The target is a rubrerythrin diiron-binding domain-containing protein from Nitrososphaerota.

Target sequence: MTETATTKQSGLLEDSTFNIISQLEKKADFLYSSVEKYMRDAEKDNKPELAKLWSTIKEDEQKHLQMLREELVREAKQDILK

Starting nanobody, numbered sequentially along the chain: QVQLVETGGGLVQPGGSLRLSCTASGFSFNLYTMNWVRQAPGKGLEWLSLILFDGSLKSYADSVKGRFTISRDNAKNTLYLQMNSLQPDDTAVYFCARFNHDGGGRSKPGRFHWGQGTQVTVSS

Predicted complex (target, then binder):
């Protein structure tokens, strides 16, 4: 990486916008790759209350993902996403 | 290993069009927001566009809004950039980029995984 000290007005995303995107990706990964497996593992180990806990966490994370998506939409519409 | 390979660059006359592709491997493409960035000769990186992991949101830098269209095909692990009305200022190496989930790396290199890029030259 040669010169990176440029004070470009346009460029990589602001840290706060990056943080929204990062959390969206982490939550999507959990919801699509992990949580169903975790519920199955809890059932297999005869821990139905843990399986229920994972189900509750899944629903909460779906809400959080939607909240962050809506915030990213607001940034895009207000030309803040830059 | 995470790999991103950009193709479709080339030489084009002002006003022309090109379609760039980025083929992804080594990660679950459908779970990641994808970006296009470019670097013109002697300049820093310029963010151009992003598309959410499921395609439900697209955003563009003012410099390309209305001329460029980002899209993705998650079944083919491929990201696209349709570039229309190209001008000499659009001459650059174009990269597709995936954000680094950990974000906790040491610096800016830890924020993106990048391809090698594809050269776009708009001759005046």
């Amino acid at each position: 990486m040669t010169e990176t000290a440029t004070t470009k007005q346009s460029g990589l995303l602001e840290d706060s916008t990056f943080n929204i995107i990062s959390q969206l990706e982490k939550k999507a990964d959990f919801l699509y790759s992990s949580v169903e497996k975790y519920m199955r593992d809890a059932e297999k180990d005869n821990k139905p209350e843990l399986a229920k806990l994972w189900s509750t966490i899944k629903e909460d994370e779906q809400k959080h993902l939607q909240m962050l998506r809506e915030e990213l939409v607001r940034e895009a519409k207000q030309d803040i996403l830059k | 290993q995470v790999q991103l390979v950009e193709t479709g660059g080339g030489l084009v006359q002002p006003g022309g069009s090109l379609r760039l592709s980025c083929t992804a491997s080594g990660f679950s493409f459908n779970l990641y927001t994808m970006n296009w960035v470019r670097q013109a000769p002697g300049k820093g990186l310029e963010w151009l566009s992003l598309i959410l992991f499921d395609g439900s949101l697209k955003s563009y830098a003012d410099s390309v809004k209305g001329r460029f269209t980002i899209s993705r095909d998650n079944a083919k692990n491929t990201l696209y950039l349709q570039m229309n009305s190209l001008q000499p200022d659009d001459t650059a190496v174009y990269f597709c980029a995936r954000f680094n989930h950990d974000g906790g790396g040491r610096s800016k290199p830890g924020r993106f995984h990048w391809g090698q890029g594809t050269q776009v030259t708009v001759s005046s």

Every structure, gain, loss and neutral effect described here was computed rather than measured.

According to the structural model, the first round, T33H+N100L+K108Y, decreased binding. It put an imidazole in the binder's CDR1 and made two CDR3 positions more hydrophobic. Neither this variant nor the starting design could be placed reliably on the target, so no contacts explained the decline.

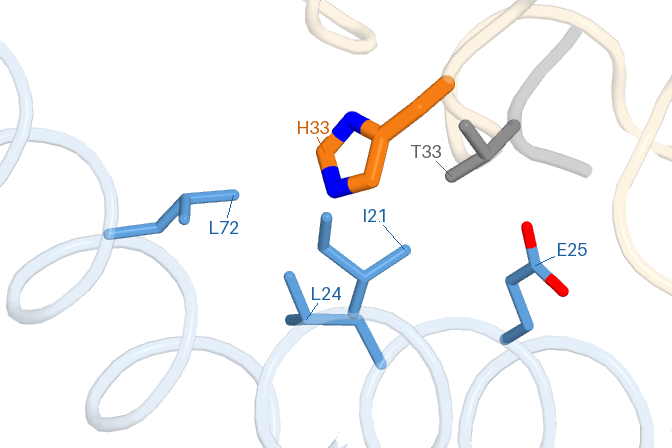
Binder replacement T33H, with the old side chain in gray, the new one in orange, and target residues I21, L24, E25 and L72 in blue. The close-ups each come from a single predicted structure, whose polar contacts are dashed; the text counts only contacts that most of the models share.

Grafting T33R+D54Q+H101Y onto the incumbent, still the starting design, loosened its predicted grip. CDR1 gained a positive charge, CDR2 lost a negative one, and CDR3 received a larger ring. The pose remained uncertain, and the effects could not be separated.

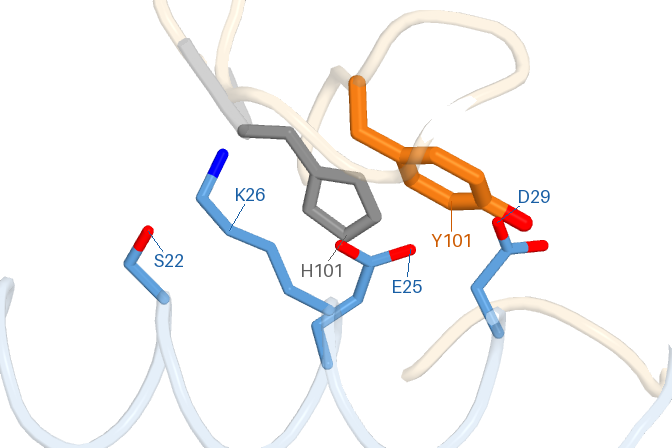
Binder H101Y with target S22, E25, K26 and D29.

With T33N+L57Q, predicted binding moved downward. Both replacements installed polar amides, in CDR1 and CDR2 respectively. Giving up nonpolar surface may have been costly, but there was no dependable pose against which to check that idea.

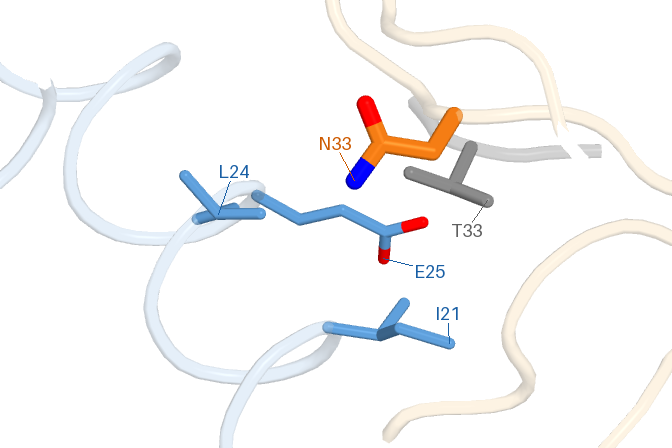
Binder T33N with target I21, L24 and E25.

Applied to the starting design, L52V+F99E was predicted to be detrimental to binding. It shortened a hydrophobic CDR2 side chain and exchanged a CDR3 aromatic ring for a carboxylate. Again the complex was too uncertain to supply a reason.

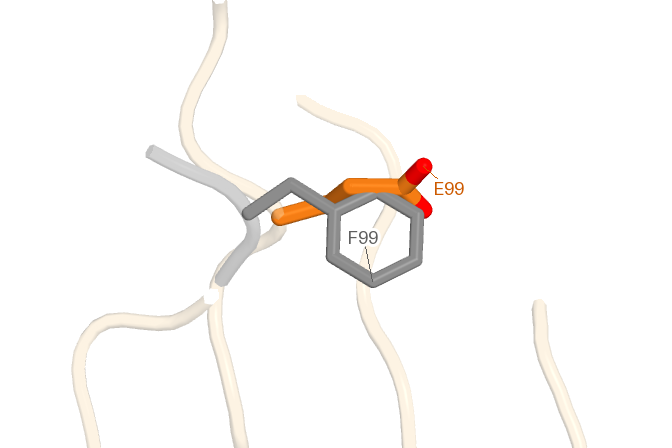
Binder F99E, with the old binder laid onto the new pose and no target residue near enough to draw.

In round five, T33R+D54S+F99W seemed to hurt modelled binding. Arginine returned to binder position 33, this time with a small hydroxyl side chain at 54 and a bulky indole at 99. No trustworthy interface emerged.

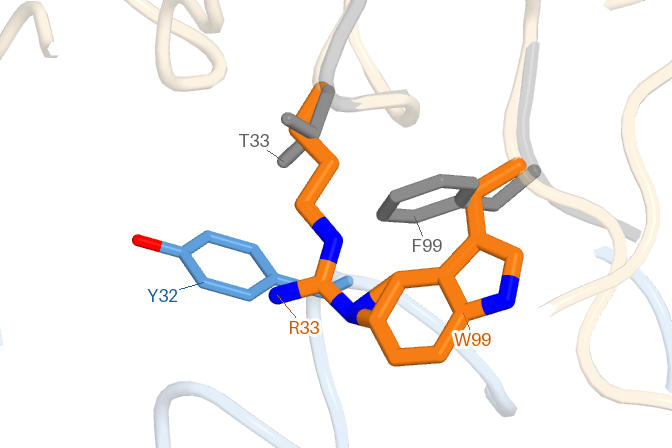
Binder T33R+F99W with target Y32, the old binder laid onto the new pose.

Per the model, T33Y+F99V probably impaired recognition of the target. CDR1 gained an aromatic ring while CDR3 traded one for a short, branched side chain. The binder still had no settled position.

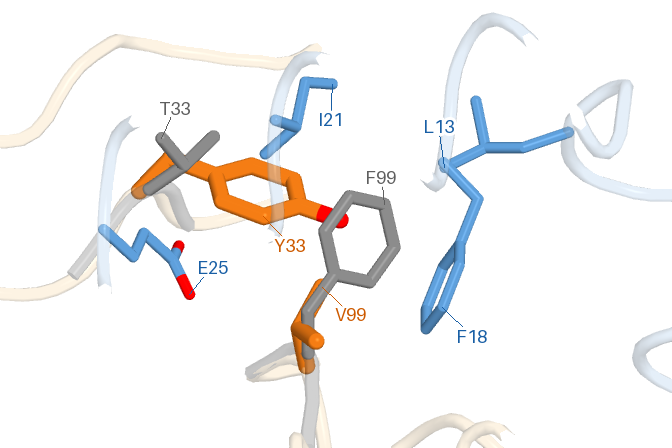
Binder T33Y+F99V with target L13, F18, I21 and E25.

The structural model indicated that F99D+K108T decreased binding. Adding an acid and removing a lysine made CDR3 more negative, without producing a pose worth interpreting. The starting design remained the incumbent.

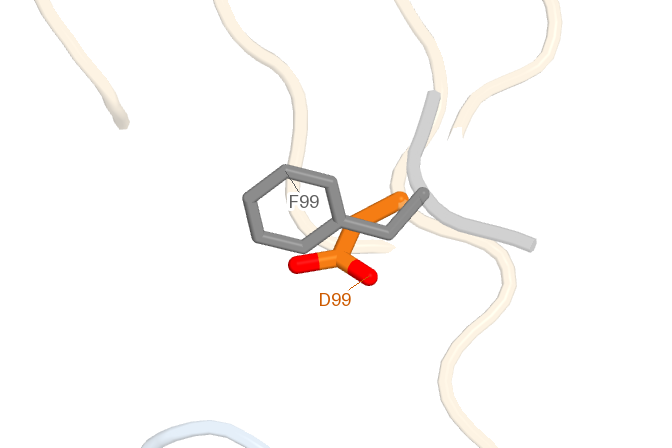
Binder F99D, with the old binder laid onto the new pose and no target residue within drawing range.

Grafting F99L+K108R onto the incumbent in round eight improved its predicted grip, and both replacements were kept. A credible pose now appeared. In CDR3, L99 lay against F18, I21 and S22 on a target helix, while R108 only grazed target L12. Leucine plausibly fitted this largely nonpolar patch better than the bulkier rings, shorter valine or acids tried before. Each of those replacements had come with other changes, however, and R108 may have shared the credit here.

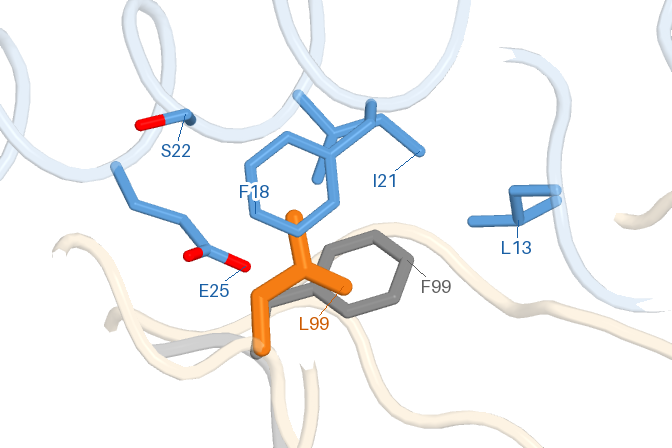
Binder F99L with target L13, F18, I21, S22 and E25.

With S56A+S59G+L99D, predicted binding moved sharply downward. In the incumbent's CDR2, S56 had brushed target R69 and S59 had rested on target L81. The variant removed both hydroxyls and put a charge where L99 had met target F18 and I21, and the reliable pose was lost. Burying an unpaired carboxylate is expensive, which made L99D a likely contributor.

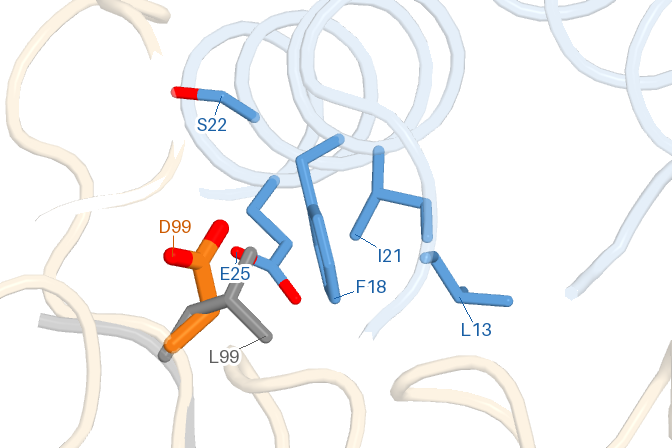
Binder L99D with target L13, F18, I21, S22 and E25.

Applied to the same incumbent, Y32H+L57I+L99D was predicted to be detrimental to binding. Binder Y32, in CDR1, had leaned on target E25, and binder L57 on target L72 and V73. Afterward no contacts could be assigned with confidence. Aspartate at 99 was the feature shared with the previous round.

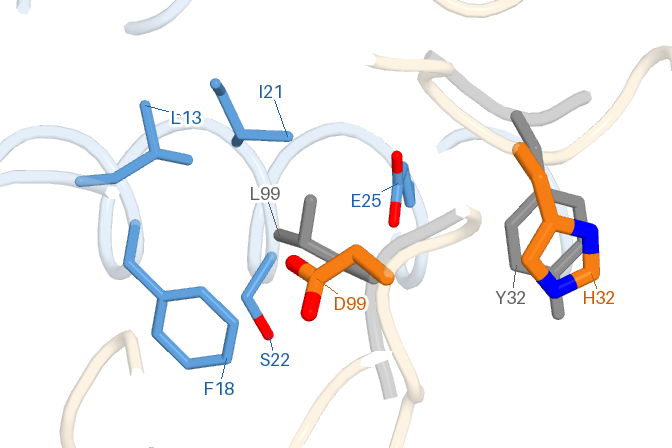
Binder Y32H+L99D with target L13, F18, I21, S22 and E25.

In round eleven, Y32L+L50A+P109A seemed to hurt modelled binding and was set aside. It removed the binder's ring beside target E25, trimmed a CDR2 leucine that lightly touched target L13 and I21, and replaced a CDR3 proline that had no consistent contact. The pose became uncertain. Lost packing or a more flexible loop could have been responsible.

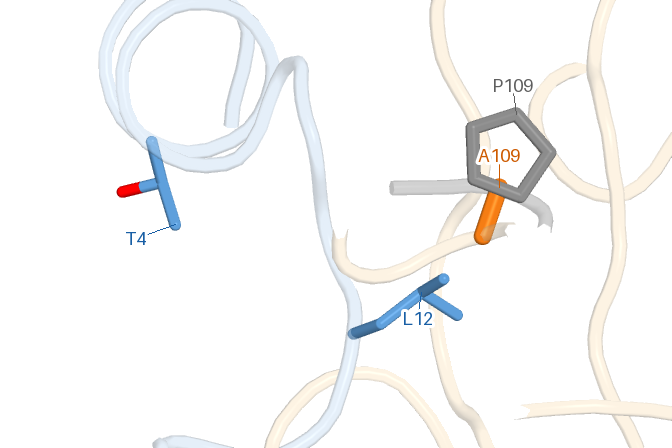
Binder P109A with target T4 and L12.

Per the model, Y32H+L57I probably enhanced recognition, and this variant became the incumbent. Both positions kept their partners, with H32 against target E25 and I57 against target L72 and V73. Elsewhere, binder W47 gained packing with target K82, binder F53 met target L24, and binder S59 formed a hydrogen bond to the backbone of target L81. The reshaped side chains may have let the binder settle more closely.

This design differed from round ten only in having leucine rather than aspartate at 99. That comparison isolated L99D as harmful in the predictions.

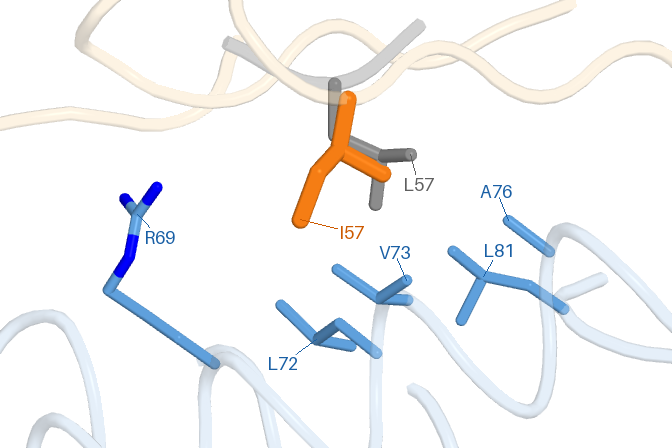
Binder L57I with target R69, L72, V73, A76 and L81.

According to the structural model, T33V+F53W+K58T increased binding, and all three were carried forward. In CDR2, F53 had packed against target L24, whereas W53 spread across L24, E25, A28 and L65. Binder V33 retained threonine's contact with target I21 and its backbone hydrogen bond to target E25. Binder T58, like the lysine before it, only skimmed target A76. In addition, binder L52 and I57 reached target R69, and binder R108 hydrogen-bonded to the backbone of target L13.

The broader indole was the most visible explanation, though it was never tested alone. Valine kept threonine's shape while swapping a hydroxyl for a methyl, which plausibly suited target I21.

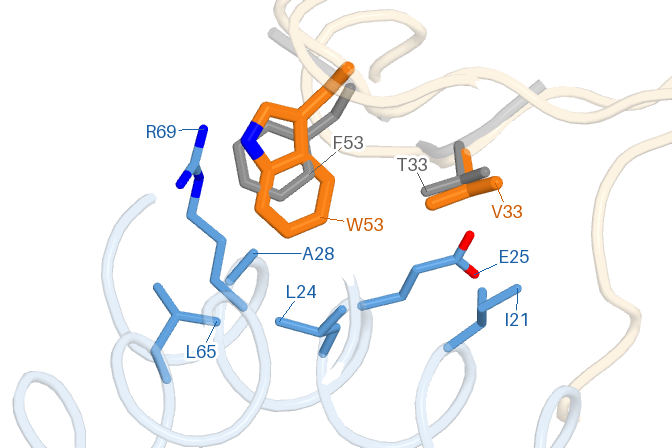
Binder T33V+F53W with target I21, L24, E25, A28, L65 and R69.

Grafting S28P+H32Y+N35W onto the incumbent greatly loosened its predicted grip, so none of these CDR1 replacements was retained. Position 28 had no stable contact before or after, and position 32 stayed against target E25. N35 had only grazed target L13, while W35 pressed on L13, I21 and L81. But the pose shifted: framework V37 and L45 lost target L12, and framework W47 lost its backbone-to-backbone hydrogen bond with target G11. The tryptophan may have acted as a wedge, gaining local contact at the expense of the wider interface.

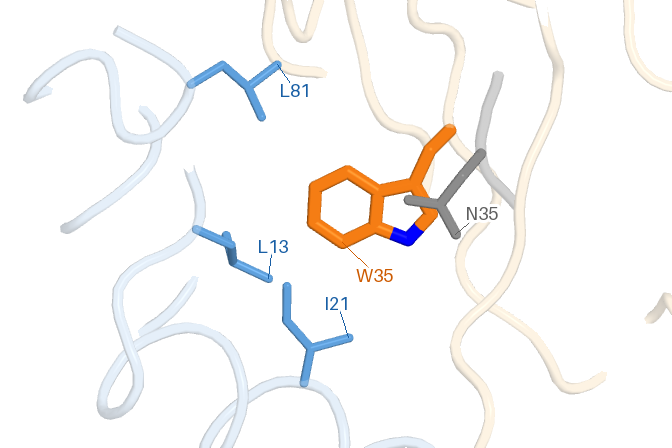
Binder N35W with target L13, I21 and L81.

With I57V+R111L, predicted binding showed no clear movement, and the incumbent stayed. The shorter V57 kept target L72 and V73 but let go of R69. In CDR3, L111 still touched target F18 but lacked arginine's salt bridge to target D15. Binder L52 picked up target L72 and binder F112 picked up target F18, while framework V37 and L45 lost target L12. The gains and losses may have roughly cancelled.

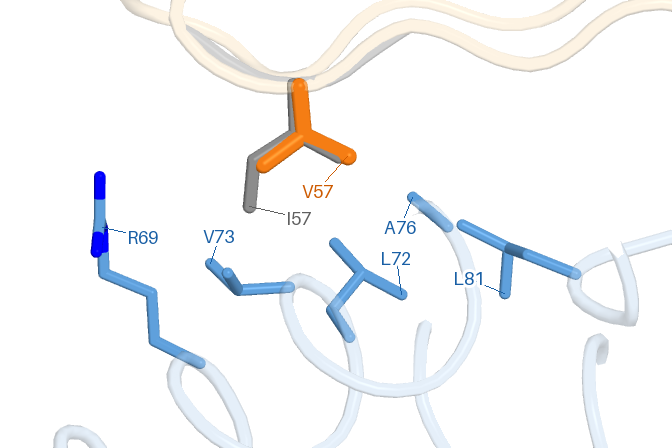
Binder I57V with target R69, L72, V73, A76 and L81.

Applied to the incumbent, S28P+I57V+R111D was predicted to be beneficial for binding and was adopted. P28 made no lasting contact, and V57 again held target L72 and V73 without R69. D111 stayed against target F18 but gave up the salt bridge to D15. Binder L52 gained target L72, and the CDR3 contacts rearranged. Binder S107 hydrogen-bonded through its backbone to target S10, and also to the backbone of target L13. Meanwhile, binder R108 lost target L12 and L13, and binder H101 lost its hydrogen bond to target S22.

Only P28 and the residue at 111 distinguished this variant from the previous one. Proline may have stiffened CDR1, or aspartate may have favored the new CDR3 arrangement, but the contacts did not settle the question.

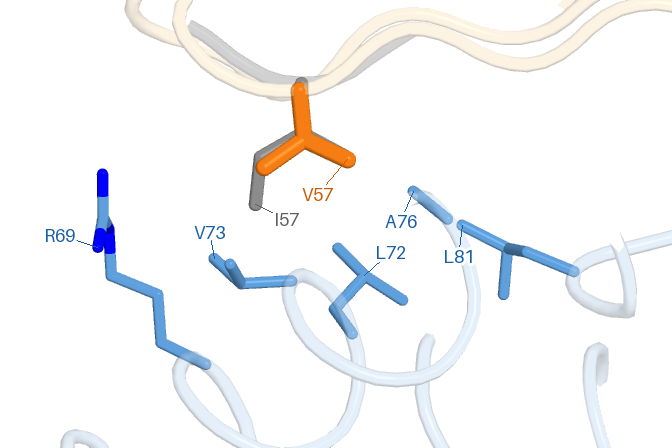
Binder I57V alongside target R69, L72, V73, A76 and L81.

That design was the best overall and was predicted to bind far better than the start. It carried S28P+Y32H+T33V+F53W+L57V+K58T+F99L+K108R+R111D.

Final sequence: QVQLVETGGGLVQPGGSLRLSCTASGFPFNLHVMNWVRQAPGKGLEWLSLILWDGSVTSYADSVKGRFTISRDNAKNTLYLQMNSLQPDDTAVYFCARLNHDGGGRSRPGDFHWGQGTQVTVSS

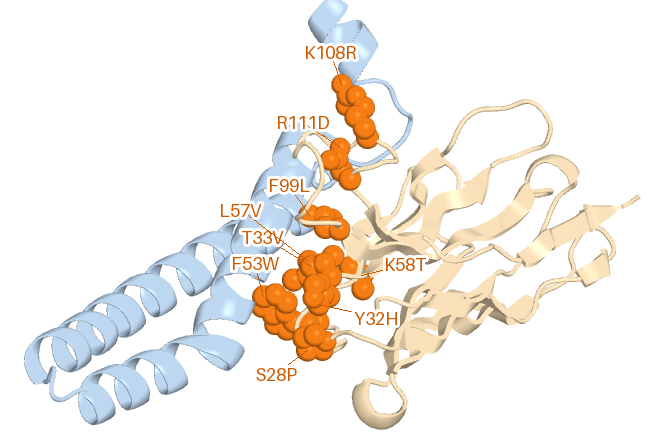
The whole final complex, with the target in pale blue, the binder in pale orange, and side chains that differ from the start as orange spheres.

Against this target, the predictions favored well-sized hydrophobic side chains facing the helices: binder leucine 99 on target F18 and I21, valine 33 on I21, tryptophan 53 on L24, A28 and L65, and valine or isoleucine 57 on L72 and V73. They also favored keeping target L12 enclosed by binder V37, L45, W47, P109, F112 and W114.

Polar partners completed the preferred interface. Binder histidines 32 and 101 hydrogen-bonded to target E25, binder serines 59 and 107 engaged the target backbone, and binder D54, D62 and K65 formed salt bridges with target R69, K82 and D79, respectively. The salt bridge to target D15 appeared dispensable. The clearest thing to avoid was aspartate at binder position 99. On weaker evidence from combined replacements, the predictions also disfavored larger polar or aromatic residues at 33, and bulk at 35 that might pry the framework away from target G11 and L12.